# Interface replacements in an antibody Fv against a bacterial four helix bundle protein

A glutamate near the start of a helix marked the binding site on the target, a bacterial four helix bundle protein. In the starting complex it lay between the antibody's heavy and light chains, on a surface that also carried lysines and phenylalanines. All structures and binding changes described here were computed, and none was checked by experiment.

Target sequence: MIIKNSPKISILSYRDLEAYKSAHKLALFIYKITTNFPAEEKFGLQSQMRRAAVSIGSNIAEGFARNGAKDKIQFYTISRGSLFELESQCLIARDLSFLSSENYFSVCEKITFVSKLLSGLIKSAMAKPDPKILNTVY

Starting design: VH: QVELVQSGAEVKKPGESLKISCKGSGYDFDLYLVGWVRQAPGKGLEWMGIIDPDIGYTRYSPSFQGQVTISADKSISTAYLQWSSLKASDTAMYYCATSDPVRGGLSYWGQGTLVTVSS VL: DIALTQPASVSGSPGQSITISCTGTSSDVRRYGSVSWYQQHPGKAPKLMIYDDSKRPSGVSNRFSGSKSGNTASLTISGLQAEDEADYYCSSWVRTQNYLVFGGGTKLTVL

In silico complex, binder last:
Amino acid sequence: MIIKNSPKISILSYRDLEAYKSAHKLALFIYKITTNFPAEEKFGLQSQMRRAAVSIGSNIAEGFARNGAKDKIQFYTISRGSLFELESQCLIARDLSFLSSENYFSVCEKITFVSKLLSGLIKSAMAKPDPKILNTVY
Amino acid sequence: QVELVQSGAEVKKPGESLKISCKGSGYDFDLYLVGWVRQAPGKGLEWMGIIDPDIGYTRYSPSFQGQVTISADKSISTAYLQWSSLKASDTAMYYCATSDPVRGGLSYWGQGTLVTVSS
Amino acid sequence: DIALTQPASVSGSPGQSITISCTGTSSDVRRYGSVSWYQQHPGKAPKLMIYDDSKRPSGVSNRFSGSKSGNTASLTISGLQAEDEADYYCSSWVRTQNYLVFGGGTKLTVL
Repeated sequence: MIIKNSPKISILSYRDLEAYKSAHKLALFIYKITTNFPAEEKFGLQSQMRRAAVSIGSNIAEGFARNGAKDKIQFYTISRGSLFELESQCLIARDLSFLSSENYFSVCEKITFVSKLLSGLIKSAMAKPDPKILNTVY
Repeated sequence: QVELVQSGAEVKKPGESLKISCKGSGYDFDLYLVGWVRQAPGKGLEWMGIIDPDIGYTRYSPSFQGQVTISADKSISTAYLQWSSLKASDTAMYYCATSDPVRGGLSYWGQGTLVTVSS
Repeated sequence: DIALTQPASVSGSPGQSITISCTGTSSDVRRYGSVSWYQQHPGKAPKLMIYDDSKRPSGVSNRFSGSKSGNTASLTISGLQAEDEADYYCSSWVRTQNYLVFGGGTKLTVL
């Protein structure tokens, strides 16, 4: 329901949100960098990191579907929580030598990027009136 | 088939600008870091820096910070290396390479772009 | 300042094993990340032979093996063949400054 200043550009789906697109790419990256974790971690840290990564995008999509600003912010905040959970798990993975230094720094930069986009999305939701009966454009 | 195709060789004079390209195909370009590596004639490999094409994040070797600009346009799967003012010492072969997150390291390499800078 | 030191050249006869060393100049081993090894034939782009200290990409012969102990990494080539004659480079990610560094290169000659 967010509309840009150009009449030919609109947000019709959560898939159009930059925060969602970046969270999706981050999740794909997490699946790749956890591929070679030790087999005993298949249901441990590997599974936990992948679950946290998927949850970031899932909660953005959930918040997008909600009508009220309060409900939207609740799900976007849960998404940010999953992002920090993932960051903590990546630090553990590096310290256990499951992640290379290169992959750890790459994932940290991606997390920072998603965090900025999530913060912007939350601020945008805070600034808007309840959209139930509104023709507000952003 | 992962493939990196670089722009053709360049012959330039000192002080001229230059932008060379590296086009990736056969993979999800946005998931891989793109690195640039210099090799002066008869010399070894020097890592210049990387870009994450998805987020635009760059990291430069200390030796190349402020000397070149690395950029990417993910909509056309292309990374760039750019000089605002070439020096004769910039004469070298320039490679782009991807950093496959599963393998680590610079997994796939372009064919190289020879840049010759002489007066 | 982080550097990687390699011998300028090594040589061996067909069928022999040879080892190329790559030694970090910093005494703090925590500064070094995983080591990769690259093979470069004259006029060609480098090829990744070893990543993450000891792992081989698919399509790389098991004659190539990597190891690391302390601040020194090693590339071992067993059953040396004429096509192994090339330049070899190690690289390491510098954890503290988040950039990659290459060693100076080693020319392998097969006699």

Numbering is sequential along each chain. Antibody residues are marked heavy or light, and each step was applied to the best design so far, the current lead.

## Step 1: heavy L31R

Heavy L31, in CDR-H1, rested against target K32. With arginine there, the design scored far below the start. No reliable pose emerged, but repulsion from the target's K32 and nearby K25 was a plausible cause.

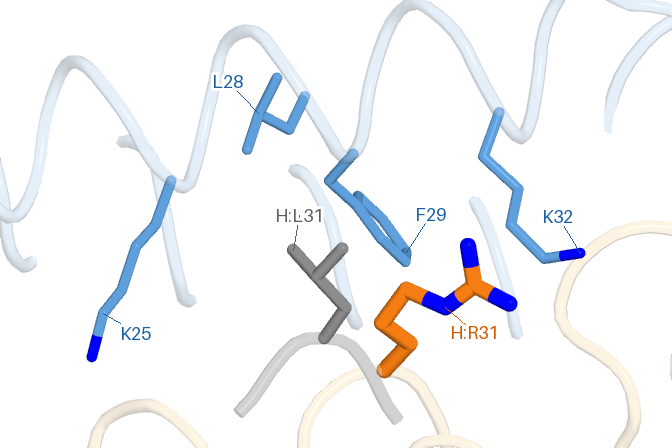
Heavy L31R near target K25, L28, F29 and K32, with the old side chain gray, the new one orange and target residues blue. Dashes in these pictures mark polar contacts in a single prediction; the text counts only contacts that most of the models share.

## Step 2: heavy D52Q and P101D

Heavy D52, in CDR-H2, formed a salt bridge with target K110, while heavy P101, in CDR-H3, lay on target F29 and made a backbone hydrogen bond to target N103. Replacing both gave much lower predicted affinity. The complex could not be modelled with confidence, and either the loss of the ion pair or a new charge beside an aromatic ring could have contributed.

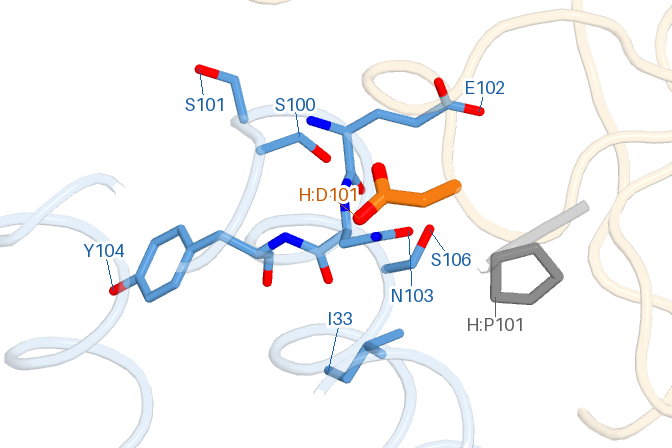
Heavy P101D, overlaid on the earlier design's pose, near target I33, E102, N103 and S106.

## Step 3: heavy V102T and light L100F

Heavy V102, in CDR-H3, contacted target K32, whereas light L100, in CDR-L3, had no stable partner on the target. The modelled interface improved greatly with threonine and phenylalanine, and this variant became the current lead.

The threonine kept the lysine contact, and the phenylalanine reached target E102. Heavy L31 shifted from target K32 to F29, heavy L33 met target S106, and heavy R103 gained a backbone hydrogen bond to target N103, although heavy S99 lost its bond to target E102. The ring may have filled space beside the glutamate, but neither replacement was tested alone.

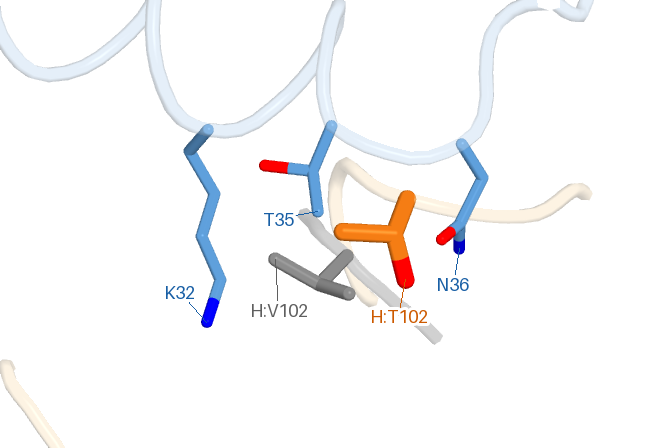
Heavy V102T with target K32, T35 and N36.

## Step 4: heavy P101L

In the current lead, heavy P101 sat against target F29 and K32 and hydrogen-bonded to target N103. Leucine was predicted to weaken binding substantially. It retained those contacts and added target I33, but heavy T102 and R103 lost their holds on target K32 and N103, respectively. Proline's ring restricts the backbone and may have kept these neighbours in position.

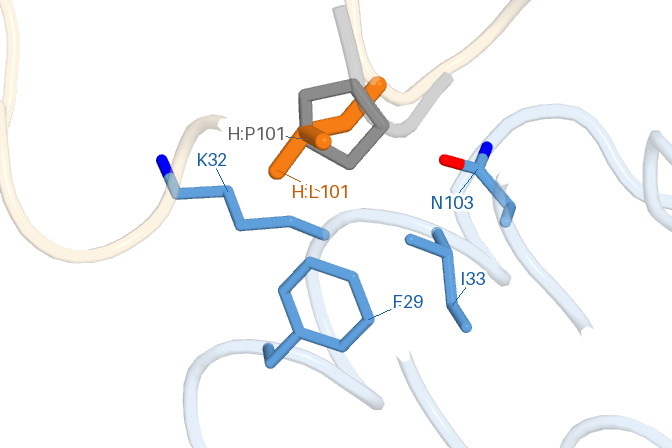
Heavy P101L with target F29, K32, I33 and N103.

## Step 5: heavy S99N and P101L

The same proline replacement was combined with asparagine at heavy S99, a CDR-H3 residue that only grazed target E102 and N103. The pair scored about level with the current lead and was not carried forward.

The asparagine hydrogen-bonded to target N103, heavy R103 kept its own bond, and heavy T102 moved from target K32 to N36. Comparison with step 4 indicated that the asparagine offset the cost of leucine, perhaps by anchoring the loop.

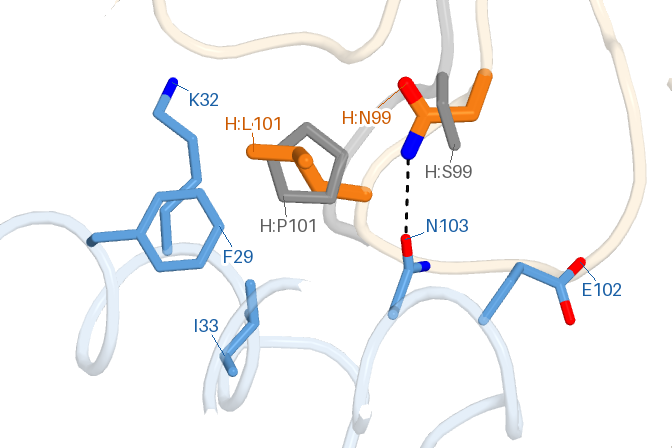
Heavy P101L and S99N with target F29, K32, I33, E102 and N103.

## Step 6: heavy Y32R

Arginine replaced heavy Y32, a CDR-H1 residue in marginal contact with target K32. Predicted affinity was essentially unchanged, and the tyrosine stayed. The arginine found no lasting contact, which probably explained why its charge was tolerated. Heavy T102 and R103 lost the same contacts as in step 4, so those losses alone could not account for that earlier result.

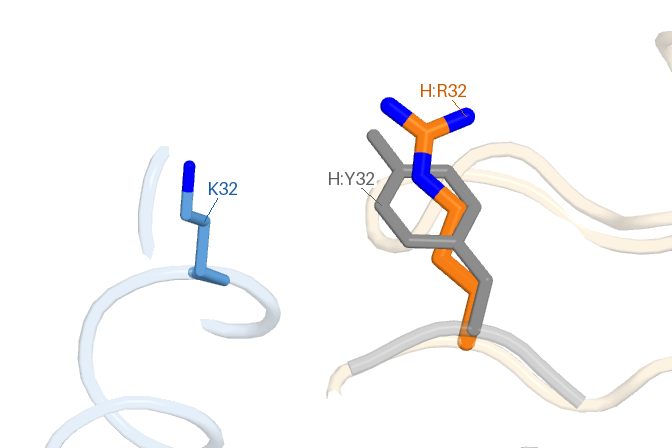
Heavy Y32R beside target K32.

## Step 7: light R95P and F100I

In CDR-L3, light R95 touched and hydrogen-bonded to target S101 while lying near the like charge of target R94, and light F100 leaned on target E102. The predicted effect of replacing both was strongly negative. Neither proline nor isoleucine engaged the target consistently. The lost contacts apparently outweighed any relief of repulsion, though the share due to each replacement was unresolved.

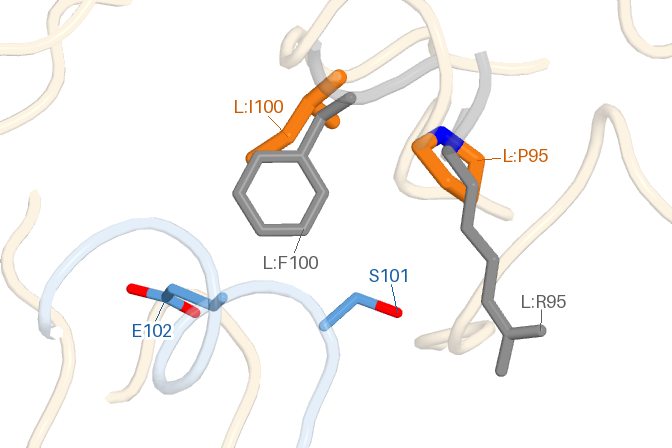
Light R95P and F100I with target S101 and E102.

## Step 8: heavy G104D

Heavy G104, in CDR-H3, lay just within reach of target S100 and E102. With aspartate, the modelled interface deteriorated sharply. The new side chain met the serine but brought its carboxylate close to the glutamate, and the backbone hydrogen bonds from heavy R103 and G105 to target N103 and E102 disappeared. Repulsion and added bulk were both likely causes.

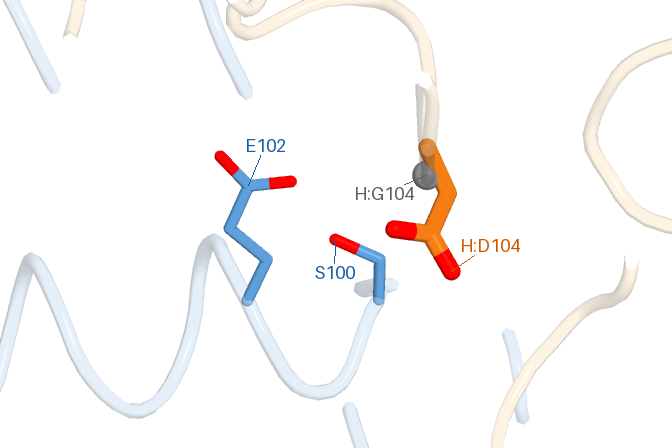
Heavy G104D with target S100 and E102.

## Step 9: heavy P101H and R103T

Heavy P101 and R103 each made a backbone hydrogen bond to target N103, and the proline also covered target F29 and K32. The histidine and threonine variant scored far below the current lead.

Histidine contacted target F29, I33 and N103, adding a hydrogen bond to the last, but left target K32. Threonine made no persistent contact. The extra bond seemingly could not make up for altering the loop at both positions.

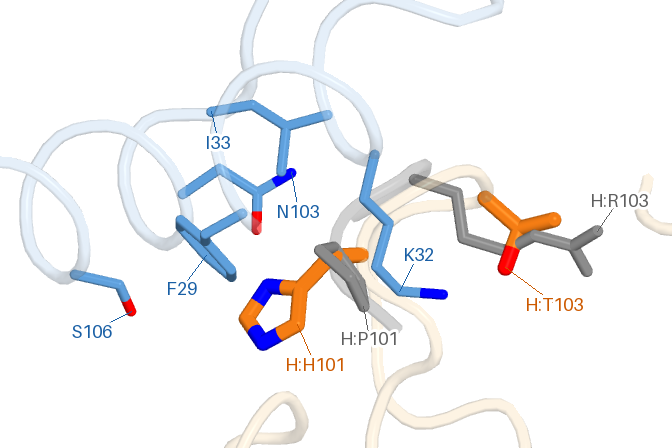
Heavy P101H and R103T with target F29, K32, I33, N103 and S106.

## Step 10: heavy L33I and S99D

Heavy L33, in CDR-H1, rested on target S106, and heavy S99 brushed target E102 and N103. Together, the replacements were predicted to weaken binding considerably. Isoleucine scarcely reached the target serine, and aspartate sat close to target E102. As in step 8, an acid beside this glutamate was a likely liability, although its effect was not isolated here.

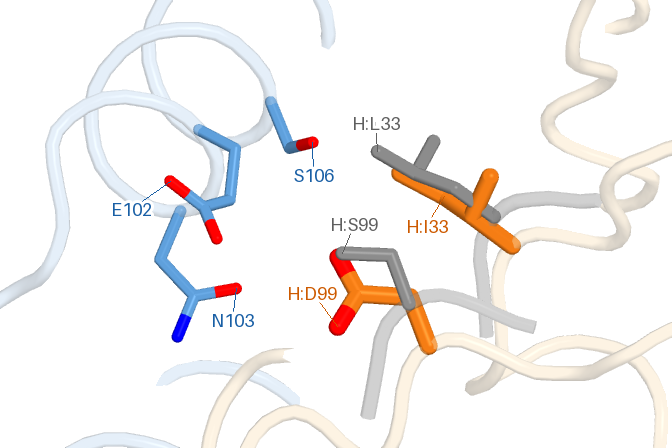
Heavy S99D and L33I with target E102, N103 and S106.

## Step 11: heavy P101Y

Tyrosine replaced heavy P101 at its contact with target F29, K32 and N103. Predicted affinity was far lower, and no dependable pose was available to explain why. The large ring may not have fitted, or the loop may have needed proline's restraint.

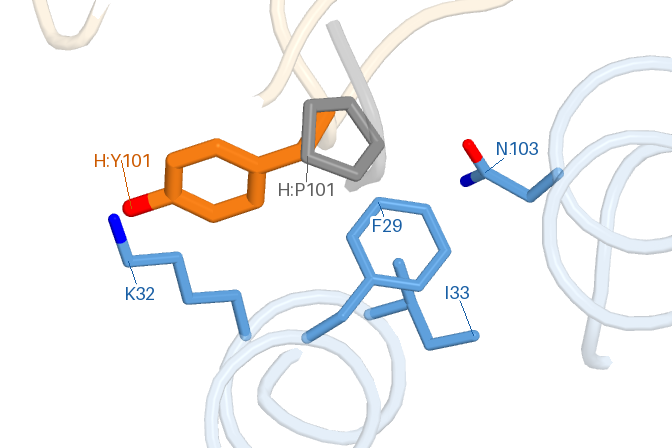
Heavy P101Y with target F29, K32, I33 and N103.

## Step 12: light G33N

Light G33, in CDR-L1, made only glancing contact with target S101. The predicted effect of asparagine was negative. It formed a hydrogen bond to that serine, but heavy L33, R103 and G105 lost their contacts with target S106, N103 and E102, respectively. Making room for a side chain may have shifted the heavy chain on the target.

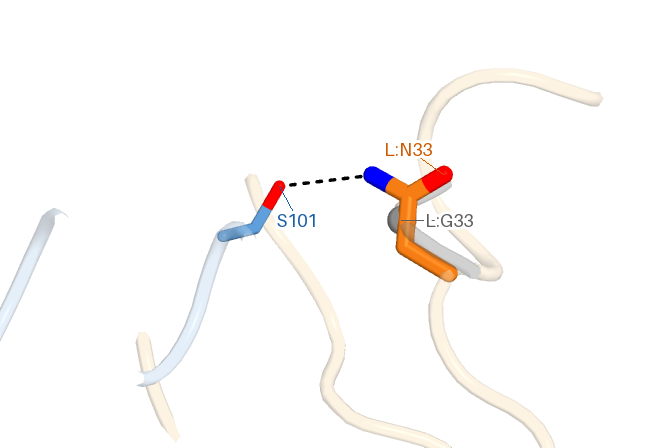
Light G33N beside target S101.

## Step 13: heavy T102Q and G105A

Within CDR-H3, heavy T102 lay against target K32, and heavy G105 made a backbone hydrogen bond to target E102. The modelled interface deteriorated markedly when both were replaced.

Glutamine kept the lysine contact and gained a backbone bond to target N36, whereas alanine lost the bond to the glutamate. A methyl group may have obstructed the close approach that glycine allowed, but a cost from glutamine could not be excluded.

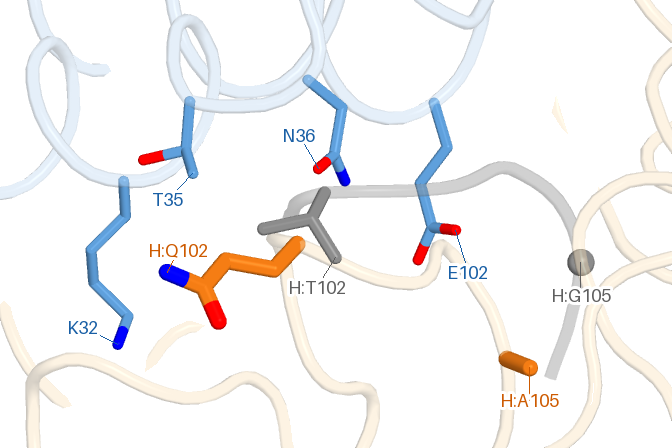
Heavy T102Q and G105A with target K32, T35, N36 and E102.

## Step 14: heavy Y57K

Heavy Y57, in CDR-H2, spanned target F105 and E109. The lysine variant scored about the same as the current lead and was not adopted. It kept only the contact with target E109, where charge attraction may have balanced the lost aromatic packing, though no salt bridge appeared.

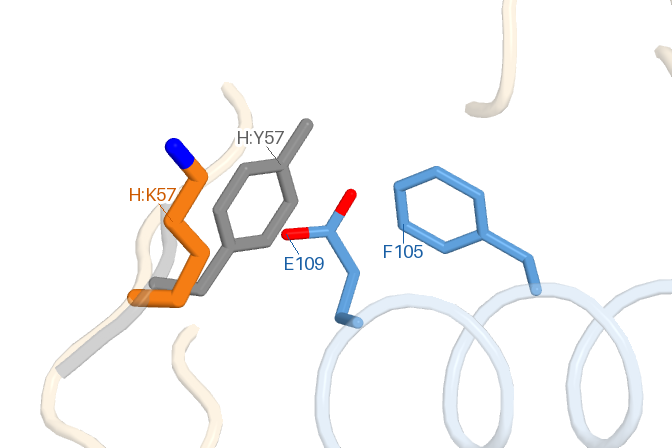
Heavy Y57K with target F105 and E109.

## Step 15: heavy L31E

Glutamate replaced heavy L31, which sat against target F29. The predicted effect was large and negative. A salt bridge formed with target K32, but the phenylalanine contact was lost. Since arginine had also scored poorly here, the position appeared to favor nonpolar packing over either charge.

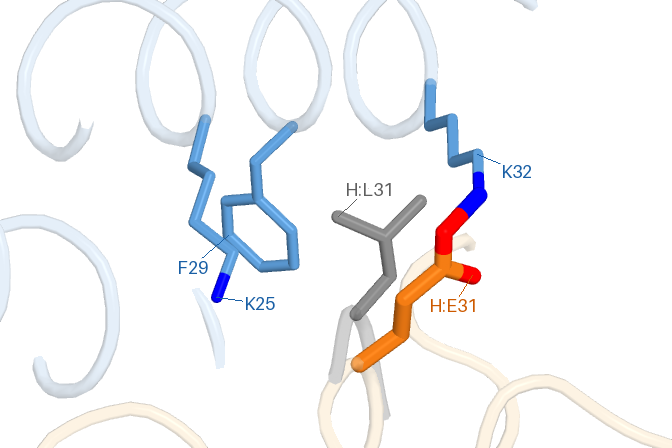
Heavy L31E with target K25, F29 and K32.

## Step 16: heavy D52L

Leucine replaced heavy D52, the salt-bridge partner of target K110. This was predicted to strengthen binding, and the variant became the current lead.

Leucine settled against target S106 and E109. Heavy I50 reached target F105 and heavy L31 added target L28 and K32, while heavy L33 left target S106 and light R95 lost its hydrogen bond to target S101. Nonpolar packing probably suited this spot better than an acid near target E109, especially as heavy D54 paired with target K110 in the resulting model.

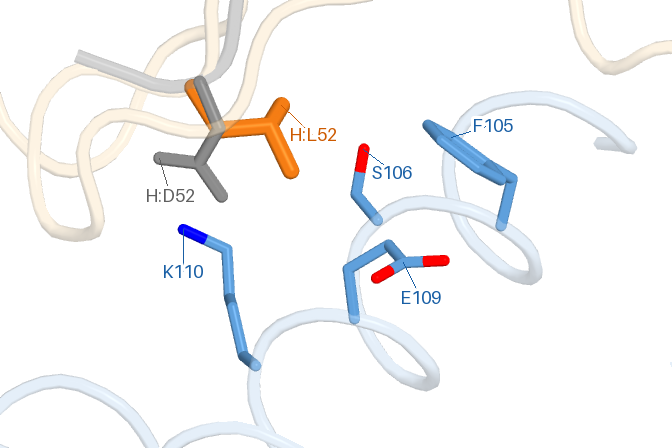
Heavy D52L with target F105, S106, E109 and K110.

## The resulting design

The best design overall carried heavy D52L, heavy V102T and light L100F. It scored far above the start, and its interface was predicted with confidence.

Final design: VH: QVELVQSGAEVKKPGESLKISCKGSGYDFDLYLVGWVRQAPGKGLEWMGIILPDIGYTRYSPSFQGQVTISADKSISTAYLQWSSLKASDTAMYYCATSDPTRGGLSYWGQGTLVTVSS VL: DIALTQPASVSGSPGQSITISCTGTSSDVRRYGSVSWYQQHPGKAPKLMIYDDSKRPSGVSNRFSGSKSGNTASLTISGLQAEDEADYYCSSWVRTQNYFVFGGGTKLTVL

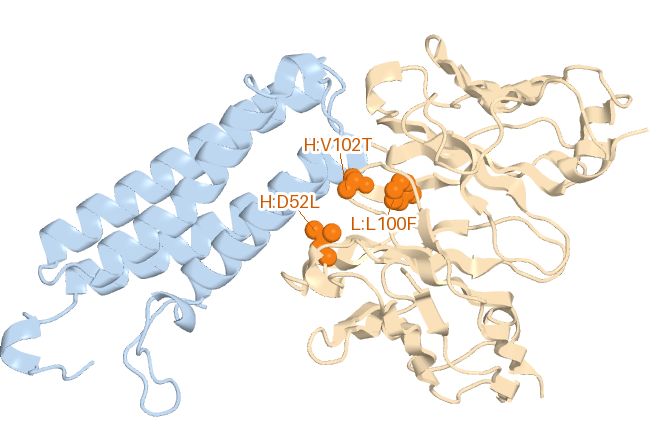
The whole final complex, with the target pale blue, the binder pale orange and side chains that differ from the start as orange spheres.

## What the predictions favored

Around target S101, E102 and N103, the predictions favored backbone hydrogen bonds from heavy R103 and G105, glycine at heavy 104 and 105, and aromatic packing by light W93 and F100. The support for heavy G105 and light F100 came from paired replacements. Variants with an acid at heavy 99 or 104, or asparagine at light 33, scored lower.

Against target F29 and K32, they favored leucine at heavy 31, with neither charge tolerated, and compact proline at heavy 101 followed by threonine. Every departure from that proline scored far lower unless asparagine at heavy 99 accompanied it, a combination tried only with leucine.

Along target F105 to F113, the preferred design offered leucine at heavy 52 among heavy I50, I55 and Y57, with lysine tolerated at heavy 57. Heavy D28 and D30 paired with target K25, and heavy D54 with target K110, although these acids were never varied. Overall, the predictions favored close nonpolar packing and a well-seated CDR-H3 over salt bridges or hydrogen bonds gained at their expense.